# Nanobody variants against human LC3C

Target, human microtubule-associated protein 1 light chain 3 gamma (LC3C): MPPPQKIPSVRPFKQRKSLAIRQEEVAGIRAKFPNKIPVVVERYPRETFLPPLDKTKFLVPQELTMTQFLSIIRSRMVLRATEAFYLLVNNKSLVSMSATMAEIYRDYKDEDGFVYMTYASQETFG

Starting nanobody, numbered sequentially along the chain: QLQLVESGGGLVQPGGSLRLSCEASGSTSGIIEMAWYRQAPGKQRELVAWIELEEWTDYADSVKGRFTISRDNAKNTVYLQMNSLRPEDTAIYYCAAESLRGPPATLHWGKGTPVTVSS

Here is the predicted structure of the unmutated complex.
């Protein structure tokens, strides 16, 4: 069965904006906010369980940890206390919960300058 | 405890303008972002505009070019300037703040201010 629970018409950020537009946006952000990390957070493509987030772009302090960022993302979902999810960097990598956004930026930033993450349920990811 | 109080809503004709204010008080030191949401009758609440602590802003596509979020330099008040208002902008507008003061992070809400755009 195709994944009919996926919300229709939500296109990935990279498909809604060209590379040149995304690069220009990041260049402006980094020039004005050099100590902040621009992050795009999206639903894992095959995820059918977790609710959608209310926004996709976040600007976060470079010293913010993944633990703290996961807490921010969780605060924007309506989840039961027993429900868990993962944040994957570049749609595939689990990183240390103690890693800072600065470390993640250094190691994982996209060619456009954003850091890309996806959220996924345990059922979907693994 | 963090409290958010909105003001500035009201009745306005299409093409008109309103300026909403949201004053934060109490435990404000942990705020990392403030935002405006709106909810029209029978619809889901939607994010309209947000401002990160150092004034990075972004907007929903439906309001870009018409609405401006800003913060005064005292950092406890955010504004939403709404220009070229349309009937579809009719909604209750809510101020929200994301706080890292205590783990876990929390999203706090004001009680809302109604905006009606009608001739």
């Amino acid at each position: 069965m195709p994944p009919p629970q996926k919300i229709p018409s939500v296109r990935p950020f990279k498909q809604r904006k060209s590379l040149a537009i995304r690069q220009e946006e990041v260049a402006g952000i980094r020039a004005k906010f050099p100590n902040k990390i621009p992050v795009v957070v999206e639903r894992y493509p095959r995820e059918t369980f977790l609710p959608p987030l209310d926004k996709t772009k976040f600007l976060v302090p470079q010293e913010l940890t993944m633990t703290q960022f996961l807490s921010i993302i969780r605060s924007r979902m309506v989840l039961r206390a027993t429900e868990a999810f993962y944040l994957l960097v570049n749609n595939k990598s689990l990183v240390s919960m103690s890693a800072t956004m600065a470390e993640i930026y250094r190691d994982y930033k996209d060619e456009d300058g954003f850091v890309y993450m996806t959220y996924a349920s345990q059922e979907t990811f693994g | 405890q963090l409290q958010l109080v909105e003001s500035g809503g009201g009745l306005v004709q299409p093409g008109g303008s309103l300026r909403l204010s949201c004053e934060a008080s109490g435990s404000t030191s942990g705020i990392i972002e403030m935002a405006w949401y709106r909810q029209a009758p029978g619809k889901q609440r939607e994010l309209v505009a947000w401002i990160e602590l150092e004034e990075w802003t972004d907007y929903a596509d439906s309001v870009k070019g018409r609405f401006t979020i800003s913060r005064d330099n005292a950092k406890n008040t955010v504004y939403l300037q709404m220009n070229s208002l349309r009937p579809e902008d009719t909604a209750i507008y809510y101020c929200a703040a994301e706080s890292l003061r205590g783990p876990p992070a929390t999203l706090h809400w004001g009680k809302g201010t109604p905006v009606t755009v009608s001739s």

The target site spans helical residues (including Ile29, Gln68, Ser71, Ile72, Ser75 and Arg76), a strand (Lys57 to Leu59) and loops (including Phe33, Asp54 and Lys55). All structures and effects on binding here are computed, not measured. Each variant is made from, and compared with, the best design so far, called the parent sequence.

## 1. E98L

Glu98 in CDR3 rests on target Ile72, hydrogen-bonds to Ser75 and forms a salt bridge with Arg76. Our model estimates that E98L greatly diminishes binding. Leucine keeps only the Ile72 contact, so the uncompensated loss of polar bonds is the likely cost.

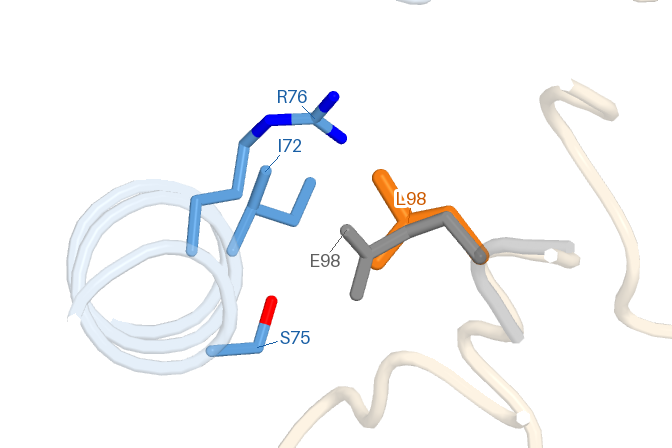
E98L beside target Ile72, Ser75 and Arg76, with the old side chain gray, the new one orange and target residues blue. Each close-up shows one of several predicted models, with close polar atoms joined by dashes; the description keeps to bonds found in a majority of the models.

## 2. E98L/S99Q/P103D

The same Glu98 edit is joined by edits at CDR3's Ser99 and Pro103, neither of which steadily touches the target. Computed binding is essentially unaltered, and the parent sequence stays. Asp103 grazes target Ser71, while binder Glu52 moves from target Lys36 to Lys55 and the Leu59 backbone. One or both added edits apparently offset E98L.

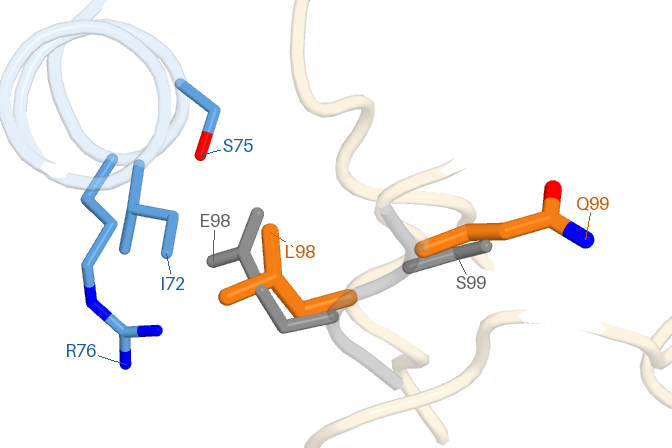
E98L and S99Q with target Ile72, Ser75 and Arg76.

## 3. D58Y

Asp58 in CDR2 pairs with target Lys57, though it lies near the like-charged Glu25. Predicted affinity falls sharply with D58Y. The variant cannot be placed reliably, plausibly because a bulky neutral ring cannot replace the salt bridge.

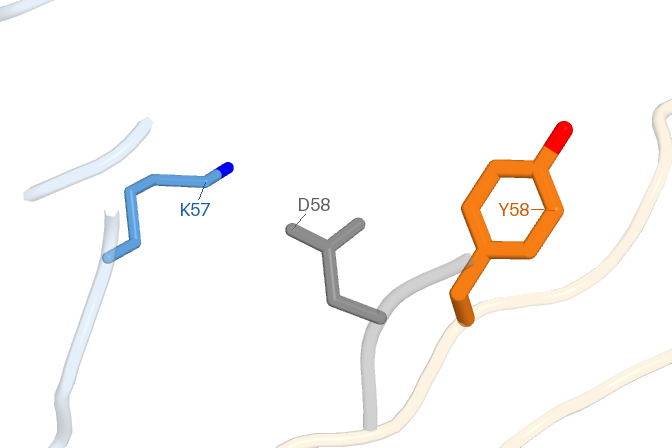
D58Y with target Lys57.

## 4. E54D/E55V/E98L

In CDR2, Glu54 lies against target Phe33 and Lys36, and Glu55 skims Phe33; binder Glu98 pairs with target Arg76. The variant looks, in the model, like a worse binder than the parent sequence. The nanobody shifts, with Val55 meeting target Lys32 and Phe33 and Leu98 keeping only Ile72. Losing the Arg76 pairing may contribute.

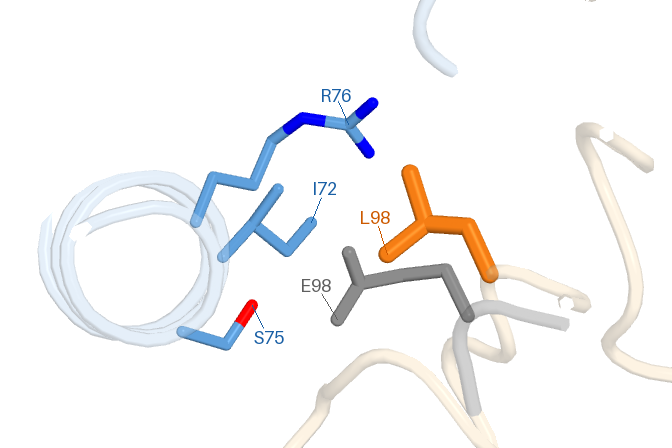
E98L with target Ile72, Ser75 and Arg76.

## 5. E54D

This edit shortens binder Glu54, which leans on target Phe33 and Lys36. Our model estimates that binding hardly changes, and the edit is not kept. Aspartate still reaches Phe33 and takes over the Lys36 salt bridge from binder Glu52, suggesting that either acid fits.

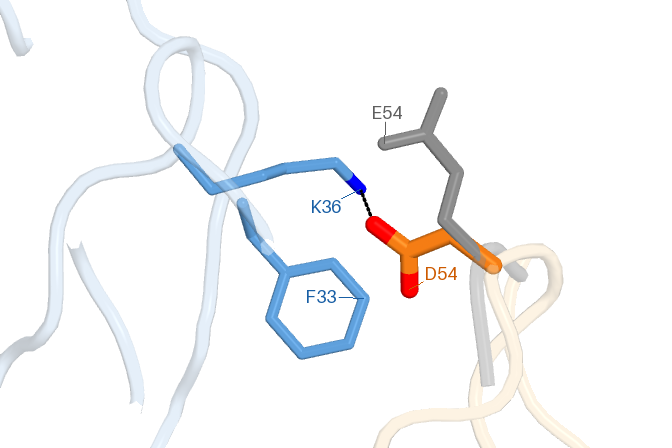
E54D with target Phe33 and Lys36.

## 6. E54Q/W56I/D58E

Binder Trp56 covers target Ile29, Phe33 and Lys57 to Leu59, flanked by Glu54 on target Phe33 and Asp58 on Lys57. The computed result is much weaker binding. No dependable pose emerges. Losing the broad indole ring is a plausible cause, though no edit is isolated.

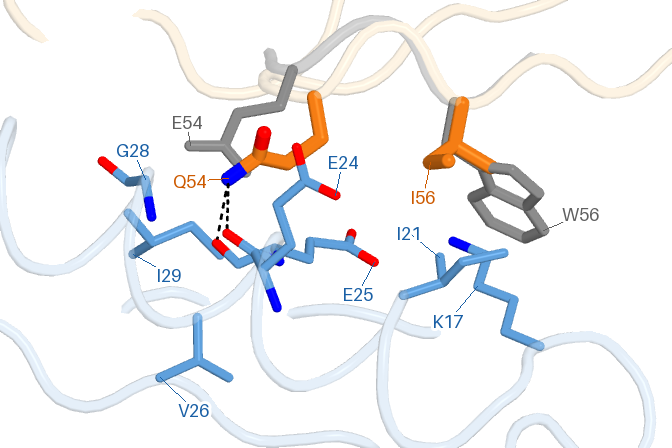
W56I and E54Q, with the parent overlaid on the variant's pose, near target Lys17, Ile21, Glu25 and Ile29.

## 7. L107Q

Leu107 in CDR3 only brushes target Ser75 and Arg76. Predicted affinity drops with L107Q. Glutamine is equally peripheral, but framework Tyr37 loses its hydrogen bond to target Arg76 and its packing against target Asp54. Leucine may help position nearby binder residues.

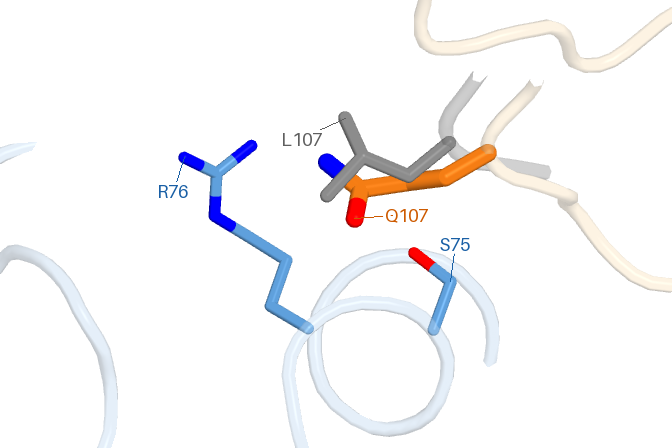
L107Q with target Ser75 and Arg76.

## 8. E33W/W56I/A105T

Glu33 in CDR1 bridges target Lys55 and Arg76, Trp56 covers the patch around target Phe33, and CDR3's Ala105 sits against target Ser71 and Ile72. The modelled variant looks like a far worse binder than the parent sequence. Its placement is uncertain, and any of these edits could be responsible.

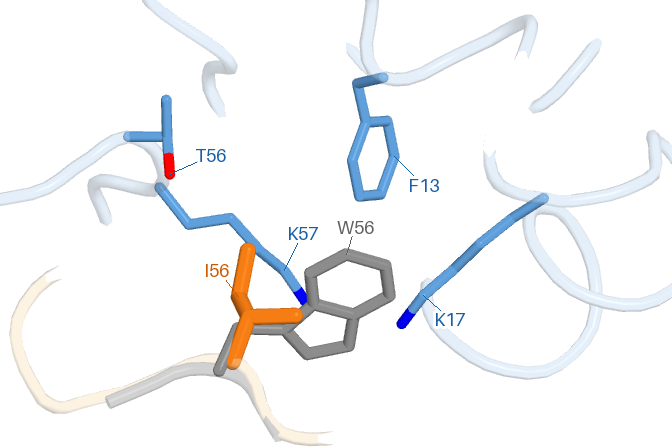
W56I, with the parent overlaid on the variant's pose, near target Phe13, Lys17, Thr56 and Lys57.

## 9. A105Y

Binder Ala105 nestles against target Ser71 and Ile72, with a backbone hydrogen bond to Ser71. Our model estimates that A105Y severely weakens binding. It finds no trustworthy pose, probably because tyrosine is too large to sit so close to the helix.

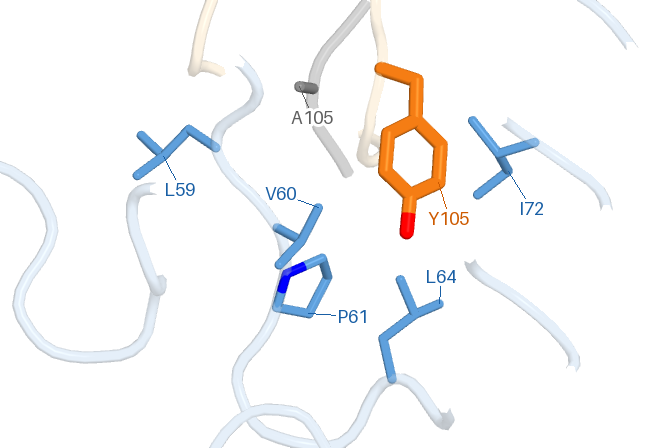
A105Y, with the parent overlaid on the variant's pose, near target Leu59, Val60, Pro61, Leu64 and Ile72.

## 10. L53A/E98L/S99Q

Leu53 in CDR2 and Ser99 have no lasting target contacts, whereas Glu98 engages target Ile72, Ser75 and Arg76. Computed binding is tighter, and this variant becomes the parent sequence. Ala53 lightly touches target Lys36 and Leu59, and binder Glu52 again switches to target Lys55 and the Leu59 backbone. Since E98L alone is unfavorable, L53A, S99Q or both probably supply the gain, perhaps by letting the loops settle differently.

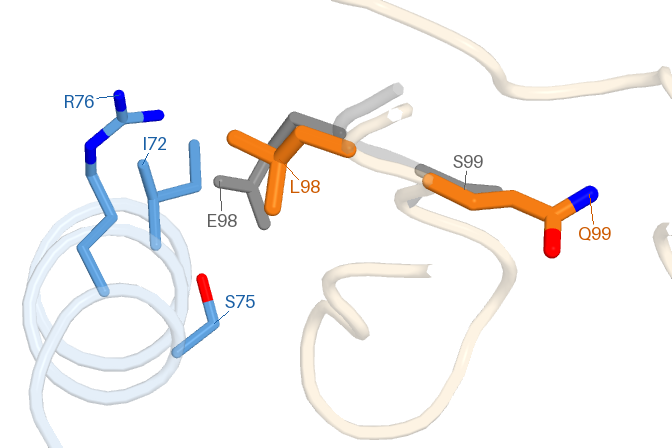
E98L and S99Q with target Ile72, Ser75 and Arg76.

## 11. L107T

Binder Leu107 now just grazes target Ser75. Predicted affinity declines with L107T. Threonine makes the same faint contact, but binder Tyr37 loses its bond to target Arg76. As with glutamine, a polar replacement may support its neighbors less well.

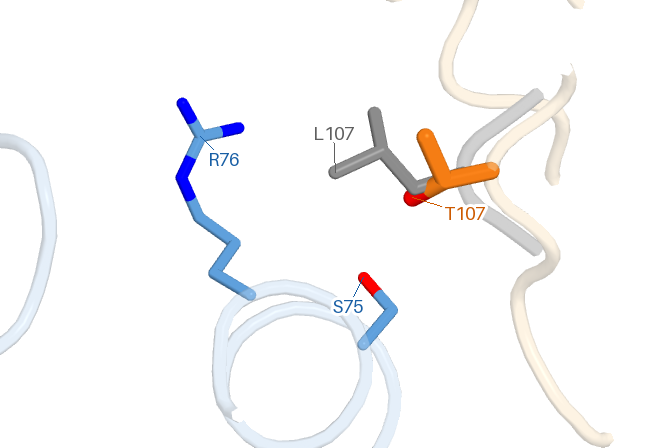
L107T with target Ser75 and Arg76.

## 12. E55V

Binder Glu55 makes only glancing contact with target Phe33. The E55V variant is predicted to be a much worse binder than the parent sequence. It has no reliable placement, and the old contact does not explain so large an effect.

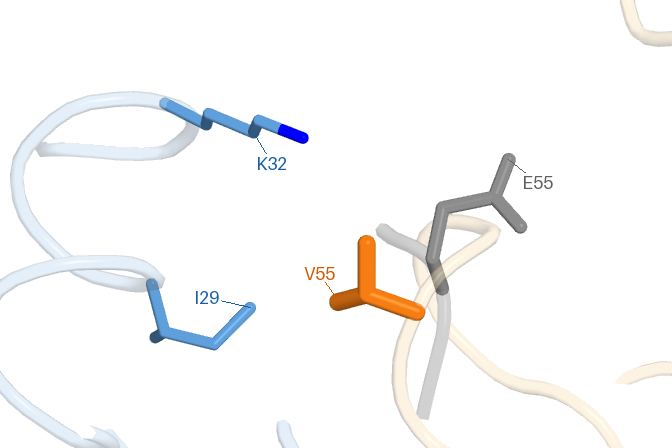
E55V, with the parent overlaid on the variant's pose, near target Ile29 and Lys32.

## 13. E52V

Glu52 in CDR2 pairs with target Lys55 and hydrogen-bonds to the Leu59 backbone. Our model estimates that E52V greatly reduces binding. Valine touches Leu59 but can form neither polar bond, and binder Asp58 loses its salt bridge to target Lys57. The glutamate probably holds CDR2 against the strand.

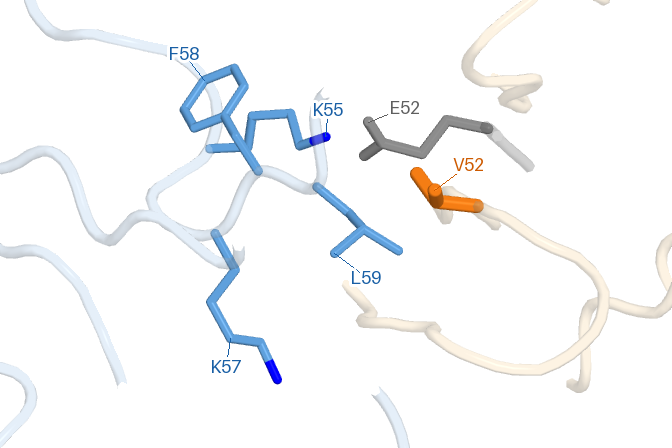
E52V with target Lys55, Lys57, Phe58 and Leu59.

## 14. L98F

Binder Leu98 rests on target Ile72. Computed binding is tighter with L98F, which joins the parent sequence. Phenylalanine lies against target Ser75 and Arg76, although binder Tyr37 loses its bond to Arg76. A flat ring suits an arginine side chain, which may outweigh that loss.

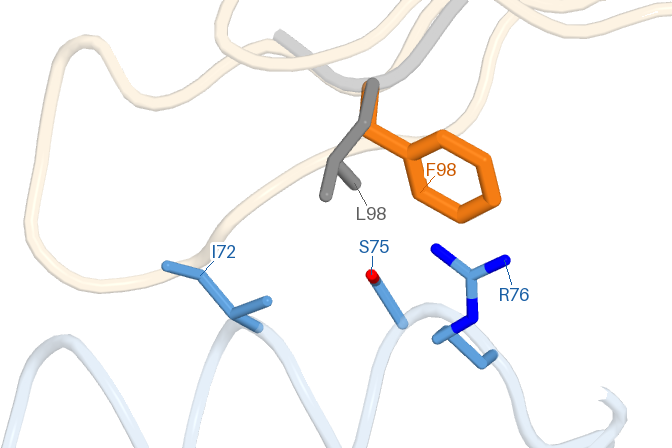
L98F with target Ile72, Ser75 and Arg76.

## 15. E55V/F98L/L107M

Binder Glu55 skims target Lys32 and Phe33, Phe98 covers target Ser75 and Arg76, and Leu107 brushes that same serine. Predicted affinity falls far below that of the parent sequence. Val55 settles on target Phe33 as binder Trp56 leaves it, while Leu98 and Met107 hardly reach the target. This fits variants 12 and 14, but the share due to L107M is unknown.

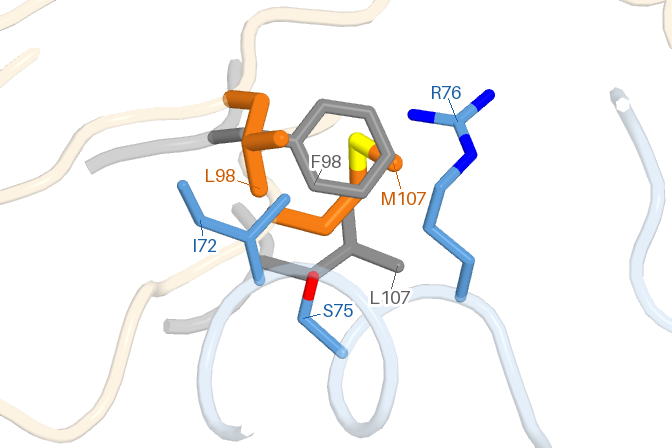
F98L and L107M with target Ile72, Ser75 and Arg76.

## 16. P104T

Pro104 in CDR3 lightly touches target Ser71. The P104T variant looks, in the model, like a better binder than the parent sequence, and is kept. Threonine's own contact is just as light, but the backbone of binder Gly102 gains a hydrogen bond to target Gln68. Removing proline's constraint may let the loop reach it.

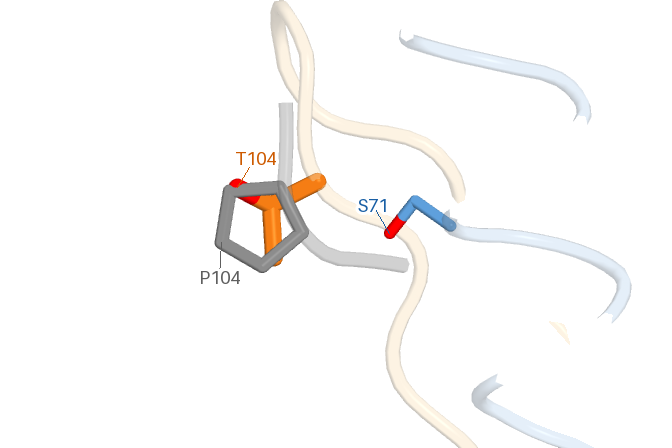
P104T with target Ser71.

## The best design

The top-ranked design carries L53A/E98F/S99Q/P104T. It is predicted to bind far better than the start, with a confidently modelled interface.

Final sequence: QLQLVESGGGLVQPGGSLRLSCEASGSTSGIIEMAWYRQAPGKQRELVAWIEAEEWTDYADSVKGRFTISRDNAKNTVYLQMNSLRPEDTAIYYCAAFQLRGPTATLHWGKGTPVTVSS

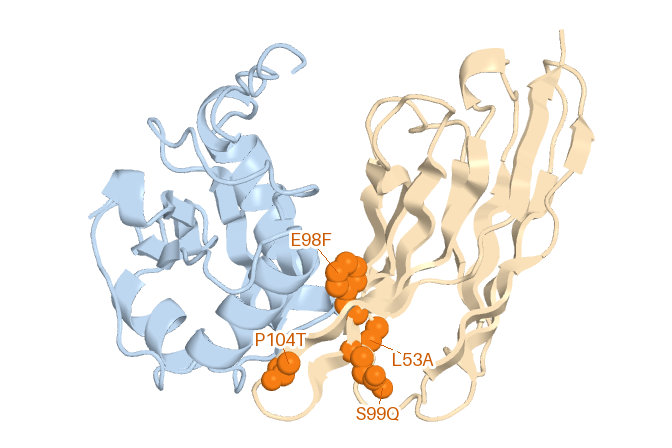
The final complex, with the target pale blue, the binder pale orange and side chains that differ from the start as orange spheres.

## What this target wants

The predictions favor acidic side chains facing the target's basic residues: binder Glu33 with target Lys55 and Arg76, Glu52 with target Lys55, and Asp58 with target Lys57. Aromatic rings supply much of the packing, with Trp56 across target Ile29, Phe33 and the strand, and Phe98 on target Ser75 and Arg76. Binder Tyr37, Leu47 and Trp50 meet the target's Asp54–Lys55 loop but are not varied.

In CDR3, the predictions favor a small residue at 105, threonine over proline at 104, and leucine at 107. Ala53 and Gln99 are supported only in combination. They disfavor valine in place of binder Glu52 or Glu55, tyrosine at 58 or 105, and polar residues at 107. Even a side chain that scarcely touches the target can be costly to replace.